# Substitutions in a nanobody against an isoleucine patch superfamily enzyme

The starting design was a 113-residue nanobody (VHH), modelled against strands and loops of an isoleucine patch superfamily enzyme (carbonic anhydrase/acetyltransferase) from Alphaproteobacteria.

Target sequence, possibly a single domain: MNEADRRSDEARRRLEFLSVEETATLGERGVLLPDPGSVLVSPHVRLEEDVVLWPNVILQASSESRIAIGRGTNLFPGTRIVSSGGAVTIGTGAEIGEEGGFTIKAGPGDTIAIGNGARLLGSGSLTLSNWVGRGAQILGSIRCQNCTLGDGGTYRESDPDERGGVLKGSGVARGIEVPQGHVIQAFGLFSEAVMRRQSYFHPKG

Starting nanobody: QVQLQESGGGLVQAGGSLRLSCAASGNIDSIDAMGWYRQAPGKEREFVAAIVDETFTTYADSVKGRFTISRDNAKNTVYLQMNSLKPEDTAVYYCASRVQGYWGQGTQVTVSS

Structure prediction before any mutation:
């Protein structure tokens, strides 16, 4: 064991994470982690088999809180899940953070549920209590608080009206409910935008 | 395929107690977060309580200290013990499997003053 490994494990211990070797041992339970040295996992996190922990994933739970992740869910690089007195439950086959990671934080009394096959594309967050239903999607850099997206089929469902609820775009979504088969889209298209001279925004002088 | 069936609702005097049950017809994934929700006439459905595994529970502020959620995974059943009931607890109560996406049909609870 080299000096860098000893220093990493000391920092992990002080921050109450599994050591590098303990993190790698998750593979014996069927968790797939190509780079254990880049992943931080607390001892109280429940991971089912075939969960994929891509590099730079952080799963942090205090002893009185819960993080539970179901079979085959992918946590893509940069995804950070923190529970401090709350609960985060992610079902089977979810895809989280494909485009730059996703932040999920449950504080005291908060519950965040992410249903089977849900897709959180990336660069957004869930804080406070949220219910992302089965097959629901968050497509874009959206900061969600107290939102509910209805259950439905995944993006592979051929009938779009049978899919889970969808948020698409960027911004802040607070207290939003999107039923099955519905989408809220909150962003502009460059094809519809107004072109201006640069001096419009940067006056000469 | 899971079906959720609530039972145990009814008419009760203020200050009384009821115990609701939510029986599942099939296996509920033990990782699933099971919850109780309620909807009063003319109001939006609201969160009441949730349970993860058999031990982690959380409650809406309006019911803390009066309601207790519990779960028996061997019986595929979730319970809601409701004590010190108030007229404002009057609602249809629904059980839900949050990550699998199943809802029960609801059971009416009416609290008279």
């Amino acid at each position: 064991m080299n000096e860098a490994d000893r220093r990493s494990d000391e920092a992990r211990r002080r921050l109450e994470f599994l050591s590098v070797e303990e993190t790698a041992t998750l593979g014996e339970r069927g968790v797939l982690l190509p780079d254990p040295g880049s992943v931080l996992v607390s001892p109280h996190v429940r991971l089912e088999e075939d969960v994929v922990l891509w590099p730079n994933v952080i799963l942090q739970a205090s002893s009185e809180s819960r993080i539970a992740i179901g079979r085959g869910t992918n946590l893509f690089p940069g995804t950070r899940i923190v529970s401090s007195g709350g609960a985060v439950t992610i079902g089977t086959g979810a895809e989280i953070g494909e485009e730059g990671g996703f932040t999920i934080k449950a504080g005291p009394g908060d519950t965040i549920a992410i249903g089977n096959g849900a897709r959180l594309l990336g660069s957004g967050s869930l804080t406070l209590s949220n219910w992302v239903g089965r097959g629901a999607q968050i497509l874009g850099s959206i900061r969600c608080q107290n939102c509910t997206l209805g259950d439905g089929g995944t993006y592979r469902e051929s009938d779009p009206d049978e899919r889970g609820g969808v948020l698409k775009g960027s911004g802040v979504a607070r207290g939003i409910e999107v039923p099955q088969g519905h989408v809220i889209q909150a962003f502009g298209l460059f094809s519809e935008a107004v072109m201006r001279r640069q001096s419009y925004f940067h006056p000469k002088g | 395929q899971v079906q959720l069936q609530e039972s145990g609702g009814g008419l009760v005097q203020a200050g009384g107690s009821l115990r609701l049950s939510c029986a599942a017809s099939g296996n509920i994934d033990s990782i699933d977060a099971m919850g109780w929700y309620r909807q009063a006439p003319g109001k939006e459905r609201e969160f009441v309580a949730a349970i993860v595994d058999e031990t982690f529970t959380t409650y809406a502020d309006s019911v803390k200290g009066r309601f207790t959620i519990s779960r028996d995974n061997a019986k595929n059943t979730v319970y809601l013990q409701m004590n010190s009931l108030k007229p404002e607890d009057t609602a249809v109560y629904y059980c839900a499997s949050r990550v699998q996406g199943y809802w029960g049909q609801g059971t009416q609870v009416t609290v008279s003053s």

Numbering is sequential along each chain, with no antibody scheme applied. All structures and binding outcomes here were computed predictions, and none came from an assay.

The nanobody's CDR1 lay by target Arg46 and Ala68, while CDR2 met target Arg66 and the surface around Ala87 and Thr111. CDR3 ran past target Thr89, Ala113 and Asn116, and the binder's framework residues Tyr37 and Trp103 rested against target Trp131. This design was the first lead, and each variant was built on the current lead and compared with it.

## 1. G101E

G101E in CDR3 made predicted binding far weaker. Binder Gly101 had only grazed target Arg134 and Asp151, and with glutamate the nanobody could not be placed reliably. Glycine takes little room and allows unusual backbone angles, either of which may have mattered.

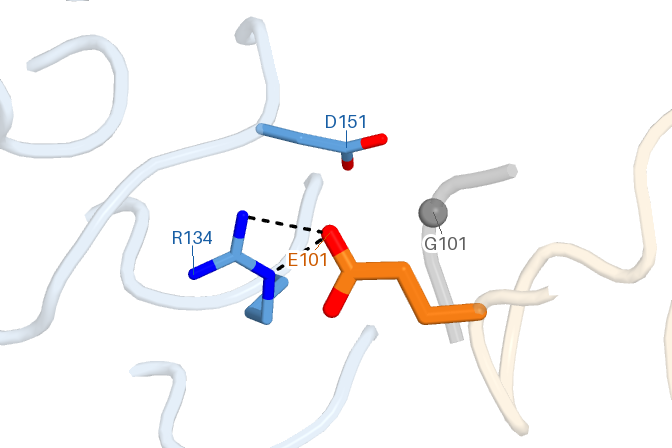
G101E near target Arg134 and Asp151, with the old side chain gray, the new one orange and target residues blue. Only one of the repeated predictions is pictured each time, with dashes for its possible hydrogen bonds; the text goes by what most predictions agree on, which may be fewer bonds.

## 2. F56Y

With F56Y in CDR2, predicted binding was about the same. Like the phenylalanine, binder Tyr56 lay against target Arg66, Gly86 and Ala87. It gained a hydrogen bond to the target's Gly85 backbone but lost touch with Ser65. The shared aromatic ring probably did the useful work, and the lead kept Phe56.

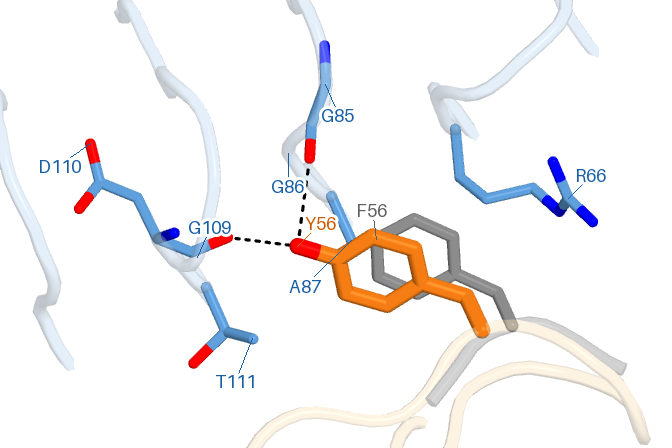
F56Y with target Arg66, Gly85, Gly86 and Ala87.

## 3. G101T

Predicted binding was far weaker with G101T. Once again, replacing the glycine beside target Arg134 and Asp151 left no trustworthy model of the complex. Threonine is neutral, so charge alone was unlikely to explain this position's sensitivity.

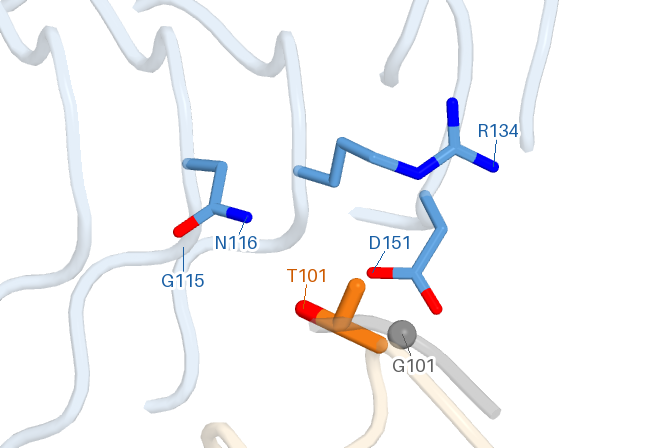
G101T near target Asn116, Arg134 and Asp151.

## 4. S30A and A96R

Pairing S30A in CDR1 with A96R in CDR3 gave far weaker predicted binding. Binder Ser30 had hydrogen-bonded to target Arg46, and binder Ala96 had just brushed target Trp131. The variant had no dependable binding geometry. Arginine might have crowded the tryptophan, but this pair could not separate that from the loss of the serine hydroxyl.

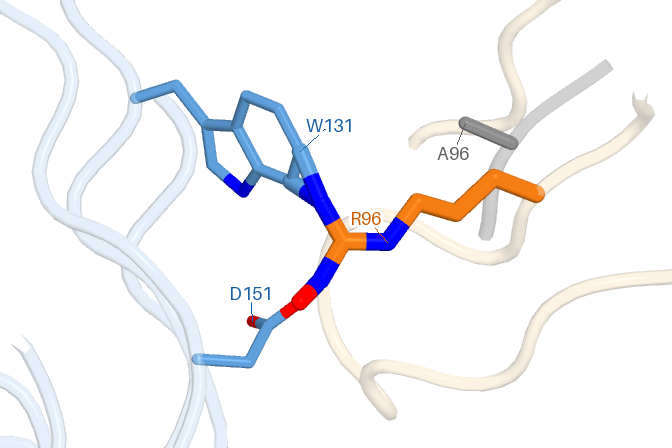
A96R beside target Trp131 and Asp151.

## 5. V99N

V99N in CDR3 strengthened predicted binding. Binder Val99 had leaned on target Thr89 and made a backbone-to-backbone hydrogen bond with target Asn116. Asparagine kept both, adding hydrogen bonds to the Thr89 side chain and to the target backbone at Thr89 and Ile114.

A short amide can donate and accept hydrogen bonds, so it plausibly satisfied polar groups that valine could only cover. This variant became the current lead.

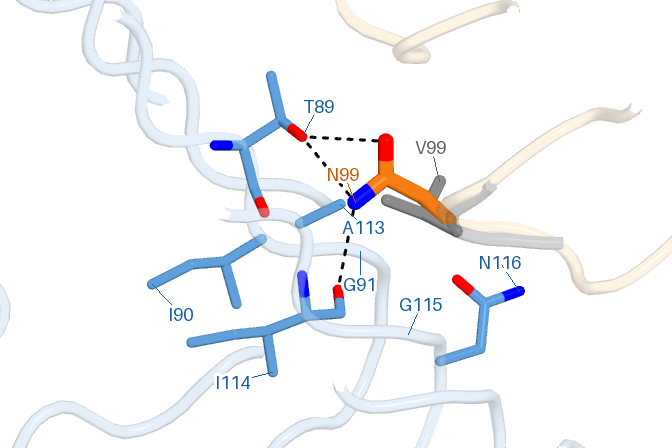
V99N among target Thr89, Ile114 and Asn116.

## 6. G101Q

G101Q left predicted binding far weaker. As with glutamate and threonine, the model found no convincing placement once the glycine near target Arg134 and Asp151 was gone. Acidic, branched and flexible neutral side chains had all fared alike, suggesting a need for glycine's small size or backbone freedom.

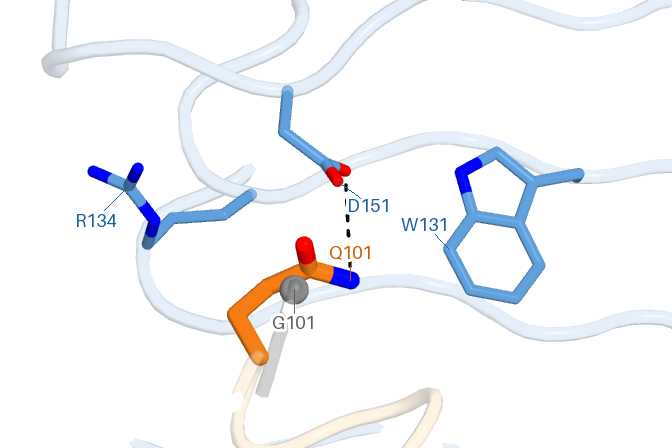
G101Q near target Trp131, Arg134 and Asp151.

## 7. S30R

S30R made no appreciable difference to predicted binding. Binder Ser30's hydrogen bond to target Arg46 gave way to two positive charges lying close together. That would usually be unfavorable, although a long arginine may be able to keep its charge in solvent. The lead retained serine.

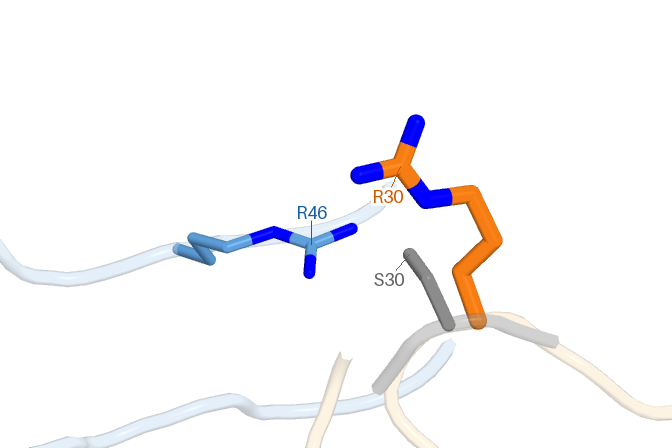
S30R next to target Arg46.

## 8. T55A and R98K

Together, T55A in CDR2 and R98K in CDR3 produced stronger predicted binding. Binder Thr55 had hydrogen-bonded to target Arg66, whereas alanine made no lasting contact. Binder Lys98 lost the arginine's hydrogen bond to target Thr111, but still lay against Ala113 and Trp131 and kept its backbone hydrogen bond to Trp131.

Nearby, binder Phe56 picked up target Glu64 and Ser65, and binder Val52 shifted from target Arg66 to Ala87. CDR2 may have settled more comfortably, but the contacts did not clearly explain the gain, and neither substitution could be credited alone. Both were carried forward.

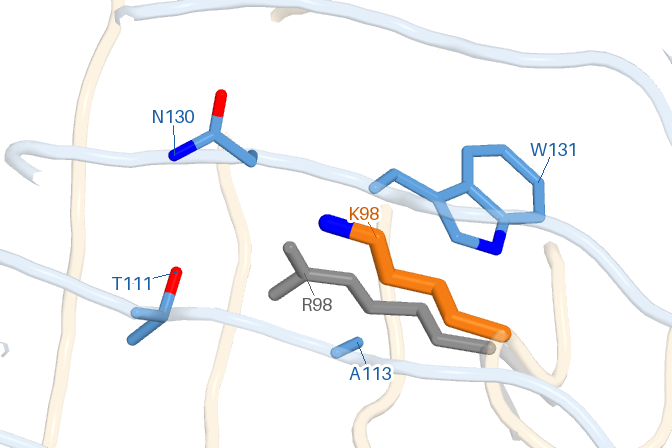
R98K with target Thr111, Ala113 and Trp131.

## 9. D53W

Predicted binding became far weaker with D53W in CDR2. Binder Asp53 had formed a salt bridge with target Arg66. Tryptophan spread across target Arg46, Arg66 and Ala68 but could not balance their positive charge, and binder Thr58 lost its hydrogen bonds to the target backbone at Gly109 and Thr111. Extra surface contact was apparently a poor trade for the ion pair.

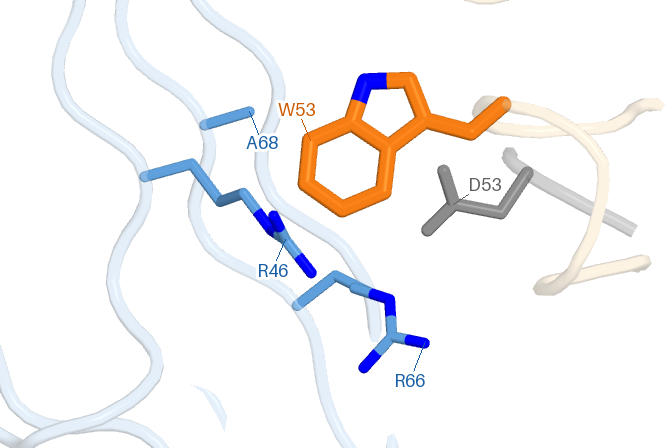
D53W against target Arg46, Arg66 and Ala68.

## 10. S30N

S30N left predicted binding essentially unchanged. Binder Asn30 only skimmed target Arg46, where serine had made a hydrogen bond. Since arginine was also tolerated, that bond looked dispensable, which made A96R the likelier, though unproven, cause in variant 4. Ser30 stayed.

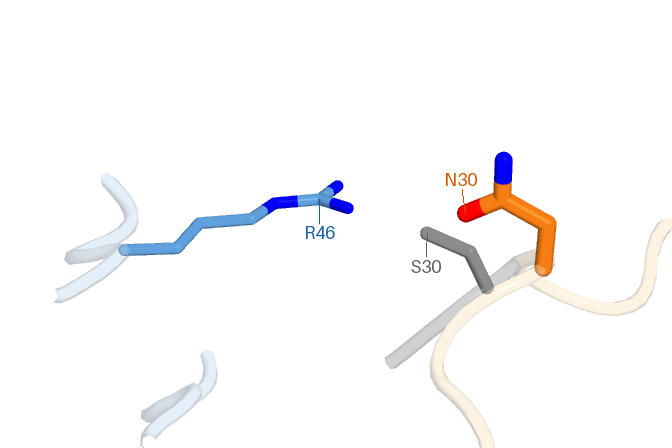
S30N beside target Arg46.

## 11. D53H

For D53H, predicted binding was far weaker. Histidine hardly reached target Arg66, so the salt bridge vanished, and binder Thr58 drew away from target Thr111. Histidine is smaller than tryptophan, yet the result was similar, pointing to the missing negative charge as a likely common cause.

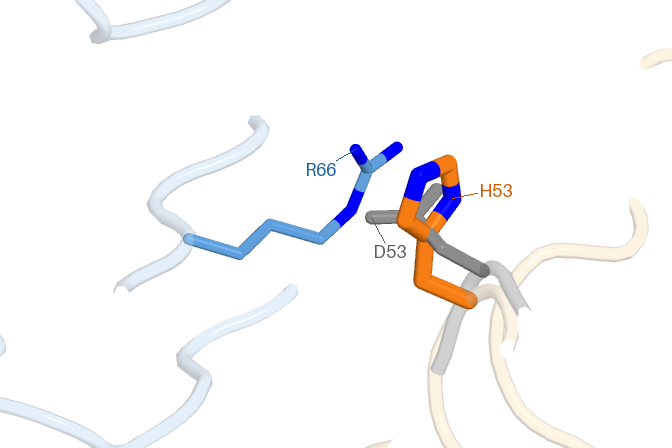
D53H near target Arg66.

## 12. K98R and N99Q

The combination of K98R and N99Q weakened predicted binding. Binder Arg98 kept the lysine's contacts and added a hydrogen bond to the target's Asn130 backbone. Binder Gln99 still bonded to target Thr89 and Asn116, but lost the bond to the Ile114 backbone and lay against Gly91 and Gly115.

Glutamine's extra methylene may have carried the amide past its best position, though the return to arginine could also have contributed. The lead kept Lys98 and Asn99.

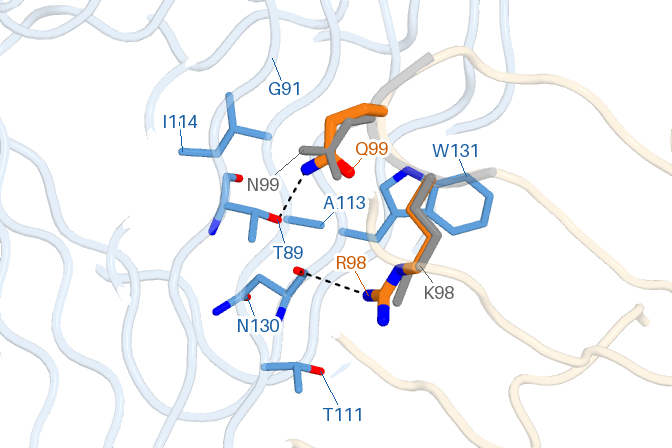
N99Q and K98R with target Thr89, Ile114, Asn130 and Trp131.

## 13. I31D

I31D in CDR1 gave stronger predicted binding. Binder Ile31 had rested against target Ala68 and Ile69. Aspartate held on to Ala68 and formed salt bridges with target Arg46 and Arg66, so the gain probably came from placing a negative charge between the arginines.

Elsewhere, binder Ser30 lost its bond to target Arg46, and binder Gln100 traded a backbone hydrogen bond with target Arg134 for a hydrogen bond with Asn116. This became the current lead.

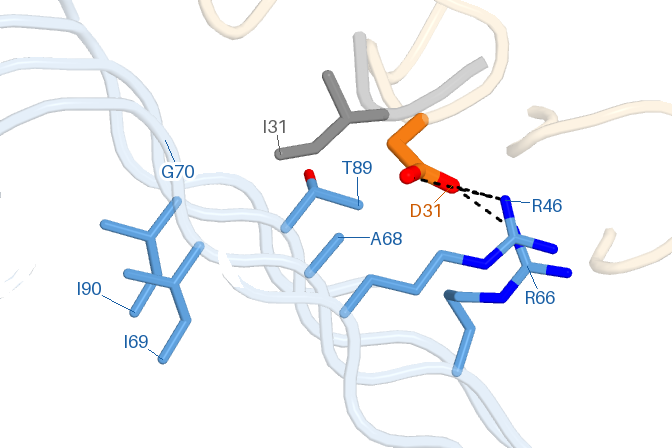
I31D with target Arg46, Arg66, Ala68 and Ile69.

## 14. D31S and A50G

With D31S and the CDR2 substitution A50G, predicted binding was far weaker. Binder Ser31 offered a hydrogen bond to target Arg46 in place of the salt bridges, and binder Gly50 gave up alanine's faint contact with target Thr111. The lost charge was a plausible cause, but glycine could also have loosened the nanobody's strand. Neither substitution was kept.

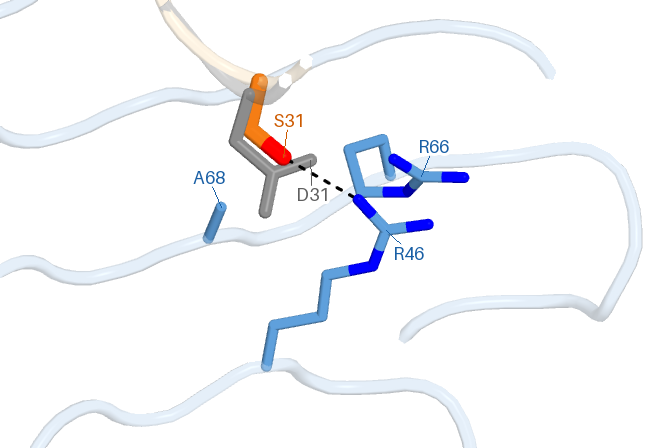
D31S near target Arg46, Arg66 and Ala68.

## 15. D31Q

D31Q on its own made predicted binding weaker. Binder Gln31 touched target Arg46 and Ala68 without forming salt bridges, and binder Gln100 lost its bond to target Asn116. A polar but neutral side chain did not match aspartate, supporting the idea that charge mattered here. Asp31 remained in the lead.

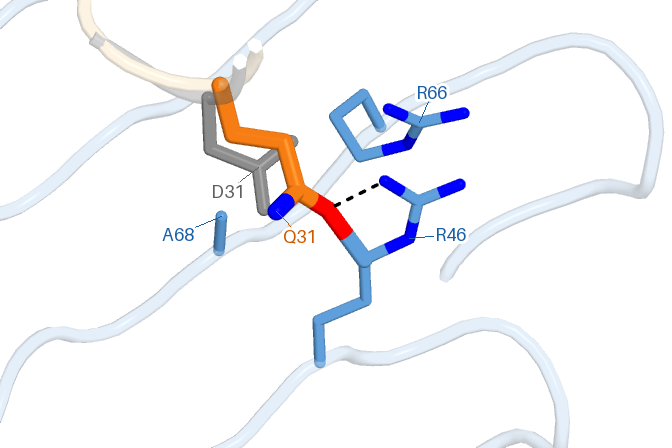
D31Q with target Arg46, Arg66 and Ala68.

## 16. A50N and D53W

A50N combined with D53W resulted in far weaker predicted binding. Binder Asn50 gained a hydrogen bond to target Thr111, which alanine had scarcely reached. Binder Trp53 merely leaned on target Arg66 in place of the salt bridge, and binder Thr58 again lost its bond to the Thr111 backbone. D53W alone had done similar damage in an earlier lead, so A50N's own effect remained unclear. The lead was unchanged.

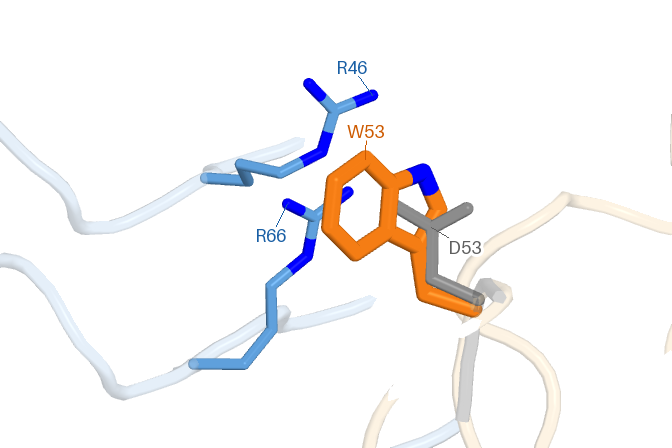
D53W beside target Arg46 and Arg66.

## What this target wants from a binder

The best design was variant 13, carrying I31D, T55A, R98K and V99N. Its predicted binding was far stronger than that of the start, and its interface was modelled with confidence.

Final nanobody: QVQLQESGGGLVQAGGSLRLSCAASGNIDSDDAMGWYRQAPGKEREFVAAIVDEAFTTYADSVKGRFTISRDNAKNTVYLQMNSLKPEDTAVYYCASKNQGYWGQGTQVTVSS

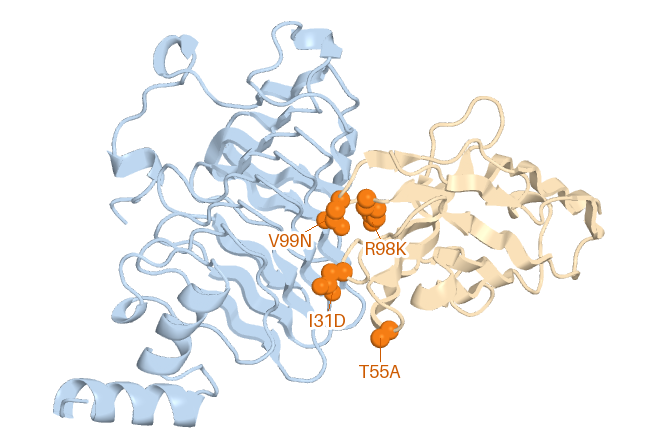
The final complex, with the target pale blue, the binder pale orange and side chains that differ from the start as orange spheres.

The predictions favored aspartates at binder positions 31 and 53, facing the basic patch of target Arg46 and Arg66. They also favored a short amide at position 99, within reach of target Thr89 and the Ile114 backbone. Lys98, against target Ala113 and Trp131, was favored together with Ala55.

Either phenylalanine or tyrosine served at binder position 56, and position 30 was forgiving. Binder Thr58 bonded to the target's Gly109 and Thr111, and binder Tyr37 and Trp103 covered target Trp131, although those three positions were never varied.

The predictions argued against replacing binder Gly101 or removing the negative charge at 31 or 53. More tentatively, since these came only in pairs, they disfavored arginine at 96 and a longer amide at 99.